# Reading an Interface, Mutation by Mutation: A Minibinder on an Archaeal Cobalamin Synthesis G Domain

The surface this binder covers makes mixed demands. Part of it is greasy, lined with methionine, valine and isoleucine. An exposed tyrosine sits among these, three consecutive lysines form a strongly basic stretch, and two arginines add further positive charge. Nonpolar side chains should suit the first part and acidic ones the second.

The target is the Cobalamin synthesis G N-terminal domain-containing protein from Archaea. The binder is an 80-residue minibinder that touches it with two helices and the loop between them. Nothing here was measured in a laboratory: the structures are computed, and each effect was called from how a structure prediction model scored the interface.

Target sequence: MIDIFVLAQKSVAIAETVKKMLLESGFDSELVCSEKISCNSADEKVKSVYSAIRESFRAKKNIVAILPMGVVVRAIEPKKKTEDPWVVCIEENGRYVIPVLNGHRGANEFATLIAEGISAQVVITTSEEPHVDSE

Starting binder sequence: HDHEEEEELKIEIKELLKKIRQASQLMDKLMDEGDENGPDSPEGEEKLQQLKDEYVRYLEEFMEKHEELEELRKERKKNQ

Structure prediction before any mutation:
């Protein structure tokens, strides 16, 4: 199960696109939005997106977070690669998609898929030759 | 000198990506150390937080530099 988190109103359309493209690729997801924004497509609305990310991580759910990078990284509690879920962060304007945790255990593949779907730059840092340009 | 500026940005970006990878690798090693010296120990929690802060800082710098590079490339295309 993949949880998609949205904090800002401007990111709602990005999150809806991600949910749709994941479903088309055979993956179910839950769209979790801040209660402070208008998000009619939300599967759940929460008072604190930060706390909801922490809860999903502890529940071993894979995460796509459309939030500032610092918030996402501080919310997760990495302990053990084989037990931890993968985490992908999307910059709030949809410009960059970053596999944050468990790159070789799913995050790289999903970040690449998502970046293609929203025309964003994927940032792969776990390869032997880190790179930014696909061309 | 736009070509030289572009090459300098590419070098800076490559170095930032290496630093991001290094921070990520050190966090992985911390998680591999087990309970006594791992992320749940007092020293491990502090180290994990330090590595998270470094990772975020380098990644934010990377995004800034990459946007500069893309703007330089866009300007070069407009002048052709």
């Amino acid at each position: 199960m993949i949880d998609i988190f949205v904090l800002a109103q401007k990111s709602v359309a990005i999150a809806e696109t991600v949910k749709k493209m994941l479903l088309e690729s055979g993956f179910d997801s839950e769209l979790v939005c801040s209660e402070k924004i208008s998000c009619n497509s939300a599967d759940e609305k929460v008072k604190s997106v930060y706390s909801a990310i922490r809860e999903s991580f502890r529940a071993k759910k894979n995460i796509v977070a459309i939030l500032p990078m610092g918030v996402v990284v501080r919310a997760i509690e990495p302990k053990k690669k084989t037990e931890d879920p993968w985490v992908v962060c999307i910059e709030e304007n949809g410009r960059y998609v970053i596999p944050v945790l468990n790159g070789h255990r799913g995050a790289n593949e999903f970040a690449t898929l998502i970046a293609e779907g929203i025309s964003a730059q994927v940032v792969i840092t776990t390869s032997e030759e880190p790179h930014v340009d696909s061309e | 000198h736009d070509h030289e500026e572009e090459e300098e940005l590419k070098i800076e970006i490559k170095e930032l990506l290496k630093k991001i990878r290094q921070a990520s690798q050190l966090m992985d090693k911390l998680m591999d150390e087990g309970d006594e010296n791992g992320p749940d120990s007092p020293e491990g929690e502090e180290k994990l937080q330090q590595l998270k802060d470094e990772y975020v800082r380098y990644l934010e710098e990377f995004m800034e530099k990459h946007e500069e590079l893309e703007e330089l490339r866009k300007e070069r295309k407009k002048n052709q």

In the starting design, helix 1 of the binder set Leu17 against target Pro130 and His131, Ile20 and Arg21 near target Thr125, and Asp28 and Met31 by the target's lysines, Lys79 to Lys81. In the loop, Pro39 and Asp40 met Lys79. On helix 2, Lys52, Tyr55, Val56 and Leu59 covered the greasy area around target Met69 and Val73, Asp53 and Glu67 paired with target Arg74 and Arg95, and Phe62, Met63 and His66 met target Tyr96. This design was the first baseline. A mutant replaced the baseline only when it was predicted to bind better.

## His66Asn

With His66Asn made, the binder was predicted to bind the target equally well, and the baseline stayed as it was. His66, on helix 2, hydrogen-bonded to target Tyr96 and rested against it. Asn66 kept both contacts and added a hydrogen bond to target Gln121. Both side chains are polar, which probably let one stand in for the other.

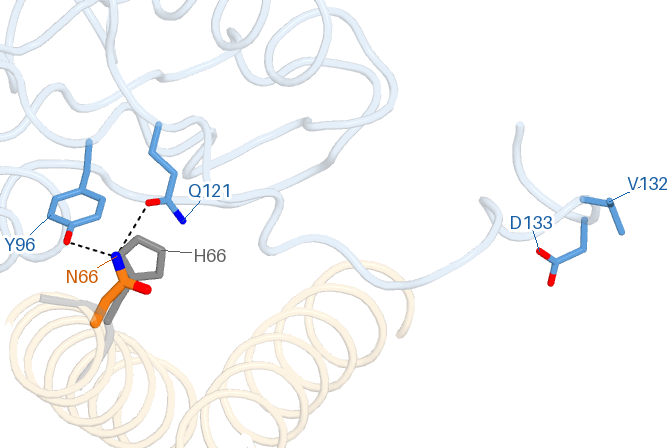
Close-up of His66Asn with target Tyr96, Gln121, Val132 and Asp133; the old side chain is gray, the new one orange and the target's residues blue. Throughout, dashed lines are the polar contacts of just the one model drawn; the description keeps to bonds found in a majority of the models.

## Leu48Phe

The way I see it, Leu48Phe was a loss for predicted binding, so the baseline was kept. Leu48, on helix 2, only grazed target Pro78. Phe48 lay firmly against that proline, and binder Met31 also gained contact with target Lys80. Contact grew while the prediction fell, so the contacts do not explain this result.

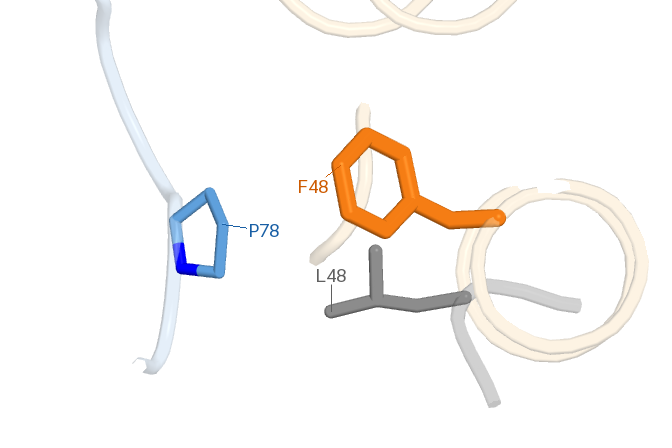
Close-up of Leu48Phe with target Pro78.

## Arg21Lys

Arg21Lys was predicted to leave binding to the target unchanged, and it was not carried forward. Arg21, on helix 1, touched target Thr125 and Glu128 and hydrogen-bonded to the backbone of target Ser127. Lys21 kept the positive charge but merely brushed Thr125 and Glu129. Losing so much contact at no predicted cost suggests that the arginine's contacts had been contributing little.

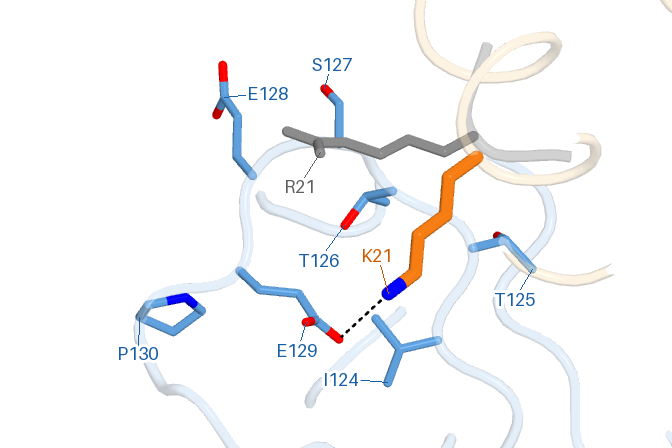
Close-up of Arg21Lys with target residues Ile124 to Pro130.

## Arg21Ala

Binding-wise, the Arg21Ala mutant was improved, according to the model, and it became the new baseline. At this same position, Ala21 gave up the arginine's contacts and settled against target Pro130. Elsewhere, binder His66 gained contact with target Gln121. A small nonpolar side chain probably suits the proline better than a long charged one, which agrees with the indifferent showing of lysine.

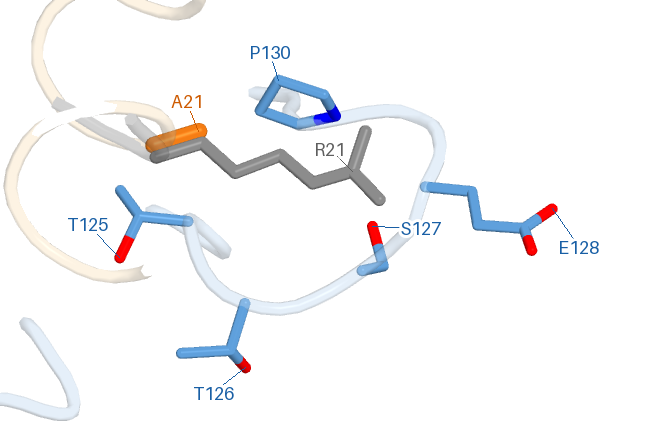
Close-up of Arg21Ala with target Thr125, Thr126, Ser127, Glu128 and Pro130.

## Leu17Ile + Pro39Gln + Lys52Val + Glu60Phe

With Leu17Ile + Pro39Gln + Lys52Val + Glu60Phe made together, the binder was predicted to bind the target much worse. The baseline stood. The model gave no trustworthy placement for this mutant, so its new contacts cannot be read. In the baseline, Leu17 lay on target Pro130 and His131, Pro39 on Lys79, and Lys52 on Val73, with hydrogen bonds to the backbone of Val73 and Ile76. Glu60 just reached Gly70. Valine cannot replace the lysine's side-chain hydrogen bonds, a plausible part of the loss, but the four mutations were not separated.

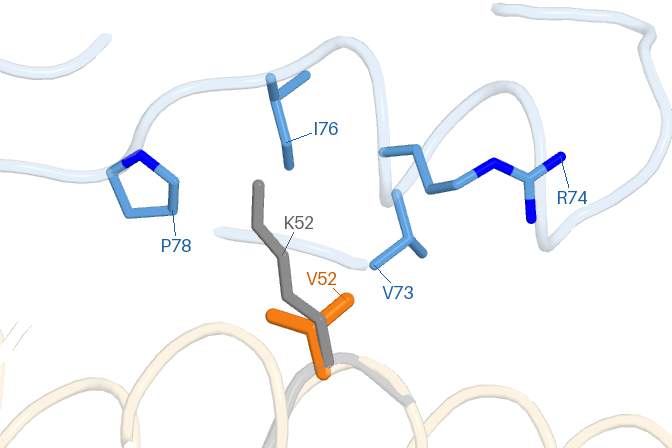
Close-up of Lys52Val, with the mutant laid onto the earlier design's pose, and target Val73, Arg74, Ile76 and Pro78.

## Pro39Glu

The way I see it, Pro39Glu was a large loss for predicted binding, and the baseline was retained. Pro39, in the loop, rested on target Lys79. By charge alone, glutamate beside a lysine looks promising, yet Glu39 held no steady contact. Binder Asp28 gained a salt bridge with target Lys81, but Met31 and Asp40 no longer packed against Lys79, and Lys52 lost its hydrogen bond to the backbone of Val73. The damage probably came through these neighbors.

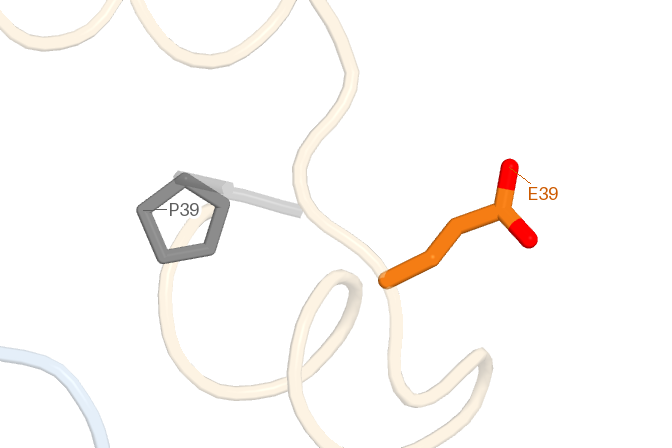
Close-up of Pro39Glu, with the old binder laid onto the new pose; no target residue is close enough to be drawn.

## Leu59Val

Leu59Val was predicted to leave binding to the target unchanged, so the baseline did not move. Leu59, on helix 2, touched target Met69 and Ile98. Val59 kept Met69 and let go of Ile98, while binder Tyr55 gained contact with Met69. Both side chains are nonpolar and differ modestly in size, which may be why the swap cost nothing.

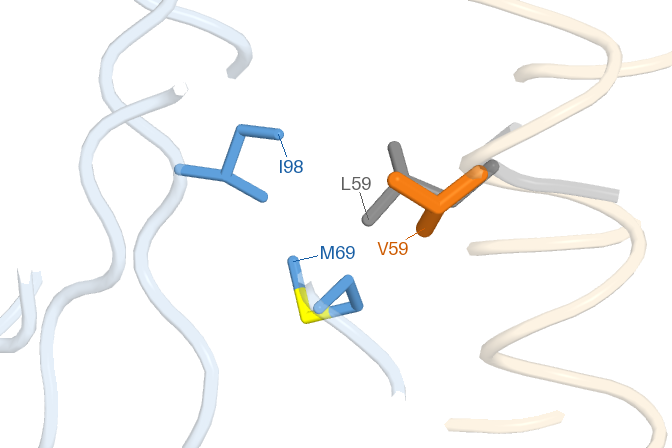
Close-up of Leu59Val with target Met69 and Ile98.

## Ile20Val + Pro39Gly + Val56Ile + Leu59Val

Binding-wise, the Ile20Val + Pro39Gly + Val56Ile + Leu59Val mutant was improved in the prediction, and it became the baseline. Val20 still touched target Thr125, and Val59 again kept Met69 without Ile98. Gly39 only skimmed Lys79 and Lys80. Ile56 held Gly70 and Val73 and added Arg74. Nearby, binder Asp28 formed a salt bridge with target Lys81, and Met31 gained contact with Lys80 and a backbone-to-backbone hydrogen bond with Lys81, while Asp40 lost Lys79. The larger nonpolar Ile56 may have helped, but only Leu59Val had been tried alone, and it was neutral.

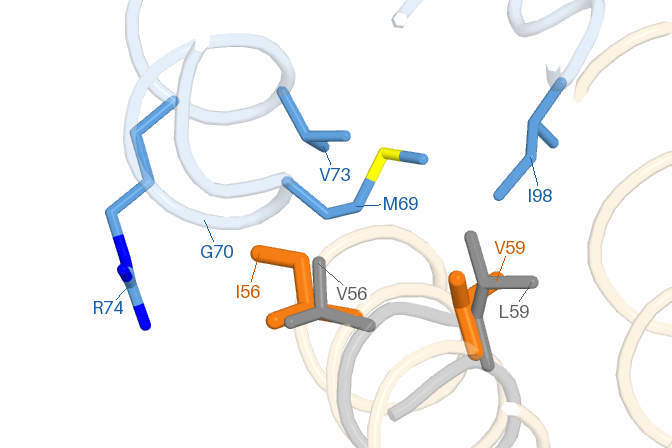
Close-up of Val56Ile and Leu59Val with target Met69, Gly70, Val73, Arg74 and Ile98.

## Ser24Leu + Asp32Trp + Tyr55Trp + Met63Trp

With Ser24Leu + Asp32Trp + Tyr55Trp + Met63Trp in place, the binder was predicted to bind the target much worse, and the baseline was kept. Again the model could not settle the complex. Before the change, Ser24 grazed target Thr125 and Thr126, Asp32 formed a salt bridge with Lys81, Tyr55 lay on Met69, Val73 and Val100, and Met63 on Glu91 and Tyr96. Tryptophan at 32 has no charge to offer the lysine, which likely hurt, though the share of each mutation is unknown.

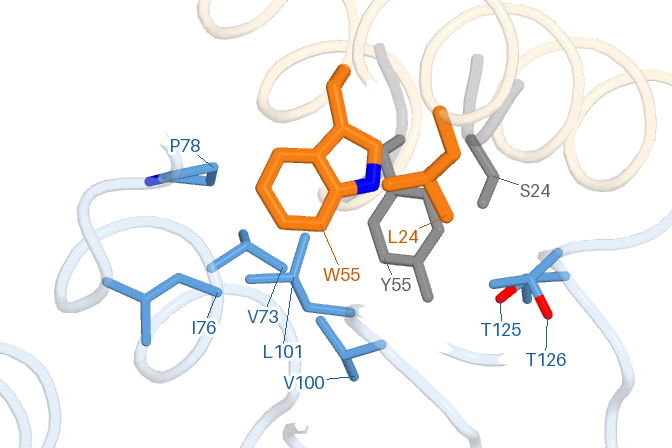
Close-up of Tyr55Trp and Ser24Leu with target Val73, Ile76, Pro78, Val100, Leu101, Thr125 and Thr126.

## Leu16Phe + Asp40Val + Asp53Glu + Tyr55Phe

The way I see it, Leu16Phe + Asp40Val + Asp53Glu + Tyr55Phe was a gain for predicted binding, and this mutant became the baseline. Phe16, like Leu16, had no steady target contact. Val40 settled on target Lys79, which Asp40 had not been holding. Phe55 kept all of Tyr55's contacts with Met69, Val73 and Val100. Glu53 formed a salt bridge with target Arg74, where Asp53 had lacked a steady contact. Binder Ile56 gained Met69, while Met31 lost Lys80 and Asp84. The new charge pair is a reasonable contributor, but none of the four was isolated.

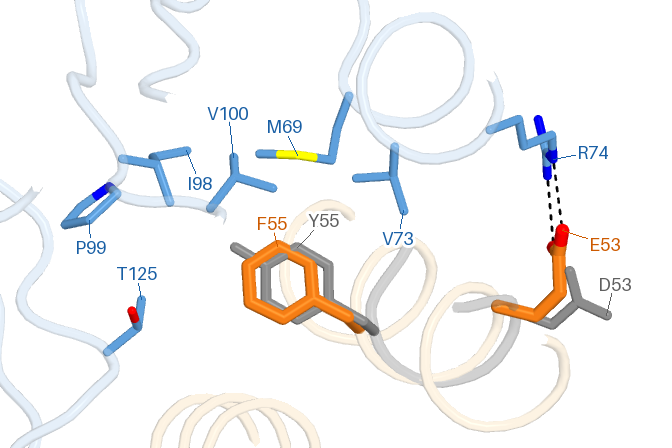
Close-up of Tyr55Phe and Asp53Glu with target Met69, Val73, Arg74, Ile98, Pro99, Val100 and Thr125.

## Glu70Ile

Glu70Ile was predicted to leave binding to the target unchanged, and the baseline stayed. Glu70, on helix 2, sat near target Glu135, an unfavorable pairing of like charges. Ile70 removed it and lightly touched Tyr96, and binder Glu67 gained a hydrogen bond to Tyr96. The repulsion had probably been costing little.

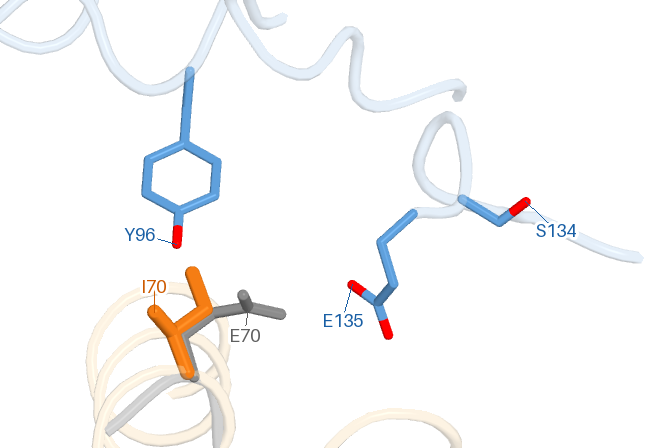
Close-up of Glu70Ile with target Tyr96, Ser134 and Glu135.

## Leu17Phe

Binding-wise, the Leu17Phe mutant was impaired, by the model's estimate, and was not carried forward. Leu17, on helix 1, lay against target Pro130 and His131. Phe17 spread over Val123, Ile124, Ser127, Glu128, Glu129 and Pro130 but left His131. Binder Phe55 gained Thr125 and Val59 gained Ile98, whereas Ala21 exchanged Pro130 for Glu128 and Met63 lost Glu91. The bulkier ring probably disturbed neighbors that had been well placed.

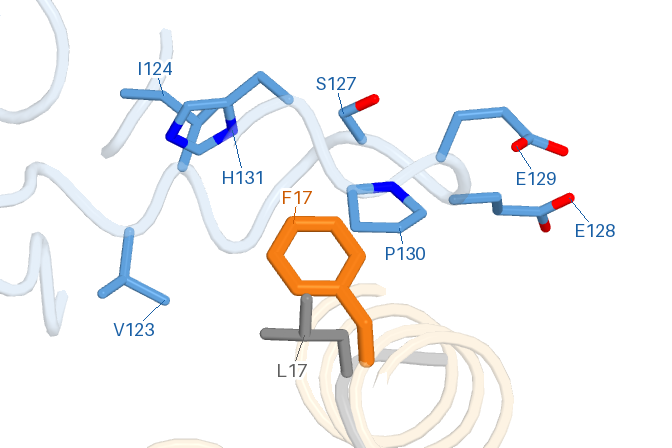
Close-up of Leu17Phe with target Val123, Ile124, Ser127, Glu128, Glu129, Pro130 and His131.

## Ala21Glu + Glu53Leu + Val59Pro + Arg73Met

With Ala21Glu + Glu53Leu + Val59Pro + Arg73Met made, the binder was predicted to bind the target much worse, so the baseline held. No dependable pose emerged. The baseline had Ala21 on target Pro130, Glu53 paired with Arg74, Val59 on Met69, and Arg73 skimming Ser134 and Glu135. Proline is a poor fit inside a helix, which makes Val59Pro a likely culprit, though not a proven one.

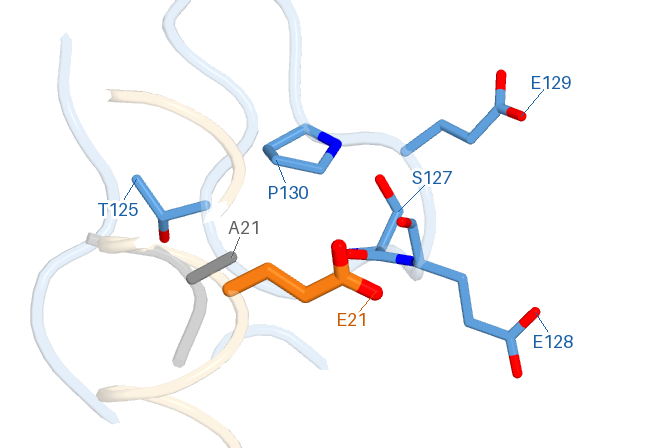
Close-up of Ala21Glu, with the mutant laid onto the earlier design's pose, and target Thr125, Ser127, Glu128, Glu129 and Pro130.

## Gly34Arg + Val59Phe + Glu60Lys + His66Phe

The way I see it, Gly34Arg + Val59Phe + Glu60Lys + His66Phe was a large loss for predicted binding, and the baseline remained. Arg34 hydrogen-bonded to the backbone of target Pro78, where Gly34 had grazed Lys79 and Lys80. Phe59 kept Met69 and added Ile98, while Lys60 lost Glu60's light touch on Met69 and Gly70. Phe66 stayed on Tyr96 and Val132 and reached Gln121, but it could not make His66's hydrogen bonds to Tyr96 and Ser134. Binder Asp28 and Met31 lost their bonds to Lys81, and Asp35 its packing there. Adding positive charge near the target's lysines may have contributed.

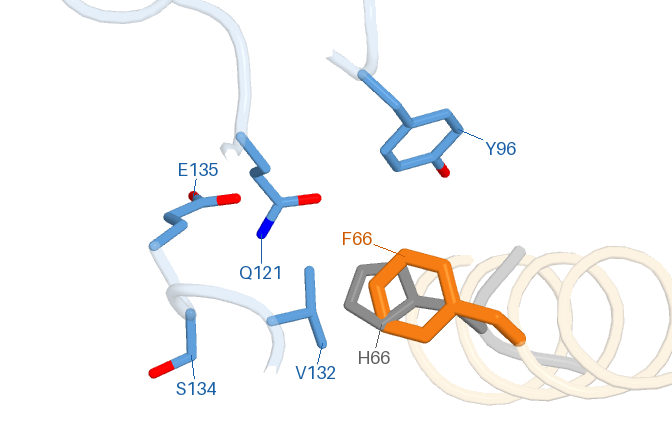
Close-up of His66Phe with target Tyr96, Gln121, Val132, Ser134 and Glu135.

## Asp35Glu + Glu60Ser + Glu67Trp + Leu69Tyr

Asp35Glu + Glu60Ser + Glu67Trp + Leu69Tyr was predicted to weaken binding to the target, and the baseline was unchanged. Asp35, on helix 1, had touched target Lys80, Lys81 and Thr82, with hydrogen bonds to Thr82 and to the backbone of Lys81 and Thr82. Glu35 kept only Lys80 and the Thr82 backbone bond. Trp67 lay on Arg95 and Tyr96, and its backbone hydrogen-bonded to Tyr96, but Glu67's salt bridge with Arg95 was gone. Ser60 and Tyr69 had no steady contact. Binder Gln25 gained a hydrogen bond to the backbone of Ser127, while Met31 lost its backbone bond to Lys81 and Val40 lost Lys79. Losing a charge pair is one plausible cause among several.

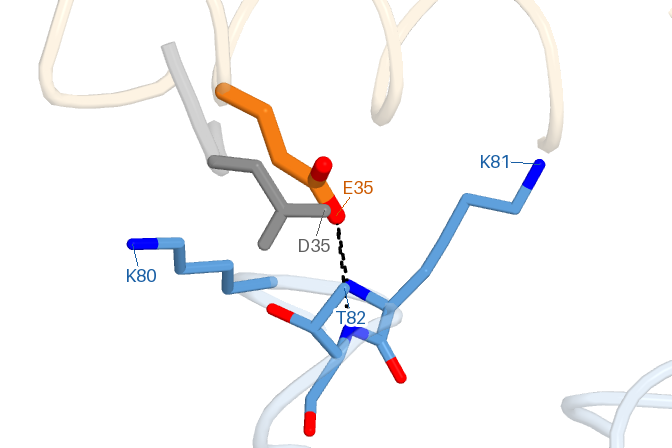
Close-up of Asp35Glu with target Lys80, Lys81 and Thr82, from the mutant that also carries Glu67Trp.

## Leu17Ala + Val20Ala + Asp35Glu + Glu70Tyr

Binding-wise, the Leu17Ala + Val20Ala + Asp35Glu + Glu70Tyr mutant was badly impaired in the prediction, and the baseline was kept. Ala17 held target Pro130 but not His131, Ala20 exchanged Thr125 for Ile124, and Glu35 kept only Lys80. Tyr70 lay on Arg95, Val59 gained Ile98, and Glu67 gained a hydrogen bond to Tyr96. Against that, Ala21 left Pro130, and Asp28 and Met31 lost their bonds to Lys81. Trimming two nonpolar side chains to alanine probably left helix 1 with less to offer.

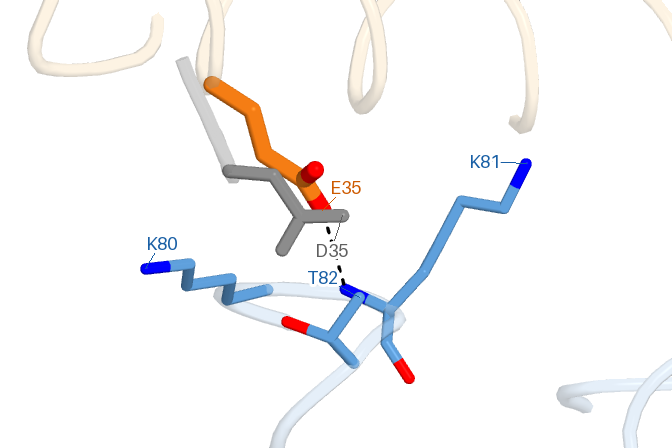
Close-up of Asp35Glu with target Lys80, Lys81 and Thr82, from the mutant that also carries Leu17Ala.

## Leu17Gly + Gln25Arg + Asp35Glu + Lys52Glu

With Leu17Gly + Gln25Arg + Asp35Glu + Lys52Glu made, the binder was predicted to bind the target much worse, and the baseline stayed. The whole binder shifted. Gly17 and Arg25 had no steady contact, where Leu17 had held Pro130 and His131 and Gln25 had brushed Ser127. Glu35 touched only Lys80. Glu52 stayed on Val73 without Lys52's hydrogen bonds to the backbone of Val73 and Ile76. Binder Ile13 gained Val132, and Val59 gained Ile98 and Val123, but Ala21 left Pro130 and Asp28 and Met31 lost their bonds to Lys81. Glycine has no side chain to replace leucine's, one likely factor in the loss.

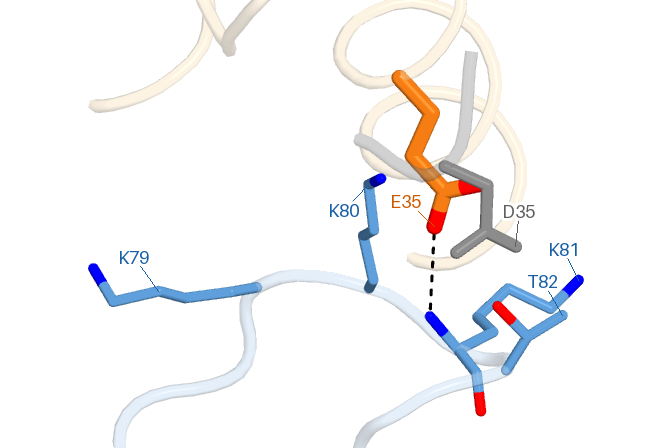
Close-up of Asp35Glu with target Lys79, Lys80, Lys81 and Thr82, from the mutant that also carries Leu17Gly.

## Lys18Met + Glu53Arg + Phe55Leu + Phe62Trp

The way I see it, Lys18Met + Glu53Arg + Phe55Leu + Phe62Trp was a large loss for predicted binding, and the baseline was left in place. Met18 lay on target Pro130, which Lys18 had only grazed. Arg53 lost the salt bridge with Arg74, as expected when like charges meet. Leu55 kept Met69 but not Val73 or Val100, and Trp62 kept Tyr96 and Val123 but exchanged Val132 for Gln121. Val59 gained Ile98 and Glu67 a hydrogen bond to Tyr96, while Ile56 lost Met69 and Arg74. The separate costs are unknown.

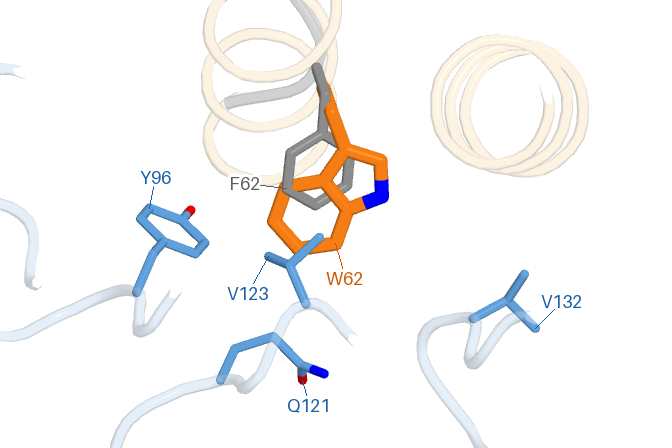
Close-up of Phe62Trp with target Tyr96, Gln121, Val123 and Val132.

## The Best Design

The best design overall was the Leu16Phe + Asp40Val + Asp53Glu + Tyr55Phe mutant, which also carried Arg21Ala, Ile20Val, Pro39Gly, Val56Ile and Leu59Val. It was predicted to bind far better than the starting design, with a confidently modelled interface.

Final binder sequence: HDHEEEEELKIEIKEFLKKVAQASQLMDKLMDEGDENGGVSPEGEEKLQQLKEEFIRYVEEFMEKHEELEELRKERKKNQ

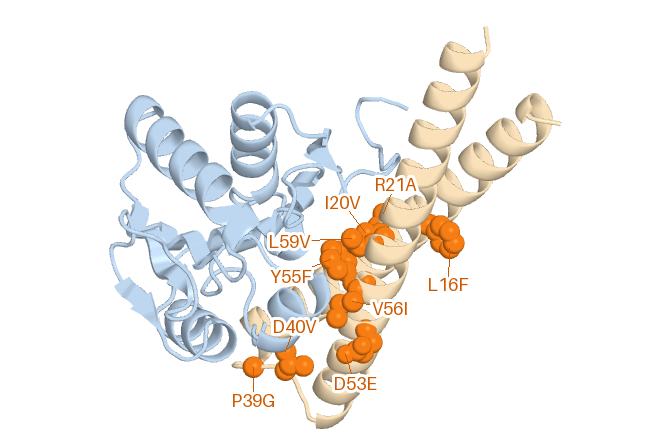
The whole final complex, with the target in pale blue, the binder in pale orange, and the side chains that differ from the start as orange spheres.

## What This Target Wants from a Binder

The predictions favor a nonpolar strip on helix 2 facing target Met69, Gly70 and Val73. Phenylalanine at 55, isoleucine at 56 and valine at 59 filled it in the best design. Leucine did as well as valine at 59, while phenylalanine and proline there appeared only in losing combinations. Phe62 covered Tyr96, Val123 and Val132, and a polar residue at 66, histidine or asparagine, served beside Tyr96.

On helix 1, leucine was the best residue seen at 17. Phenylalanine alone was worse, and isoleucine, alanine and glycine came only in losing groups. At 21, small alanine was favored over arginine, and lysine was no improvement on arginine.

The basic stretch calls for acids: Asp28, Asp32 and Asp35 by the lysines, Glu53 by Arg74 and Glu67 by Arg95. Asp35Glu occurred in three losing combinations, which hints that length matters there but does not prove it. Lys52 is worth keeping for its hydrogen bonds to the target's backbone, since its replacements also came only in losing groups.

Glutamate at loop position 39 is best avoided, as is phenylalanine at 48. Position 70 seems tolerant, since isoleucine was neutral. Above all, contact is not a goal in itself: Leu48Phe and Leu17Phe both touched more of the target and were both predicted to bind worse.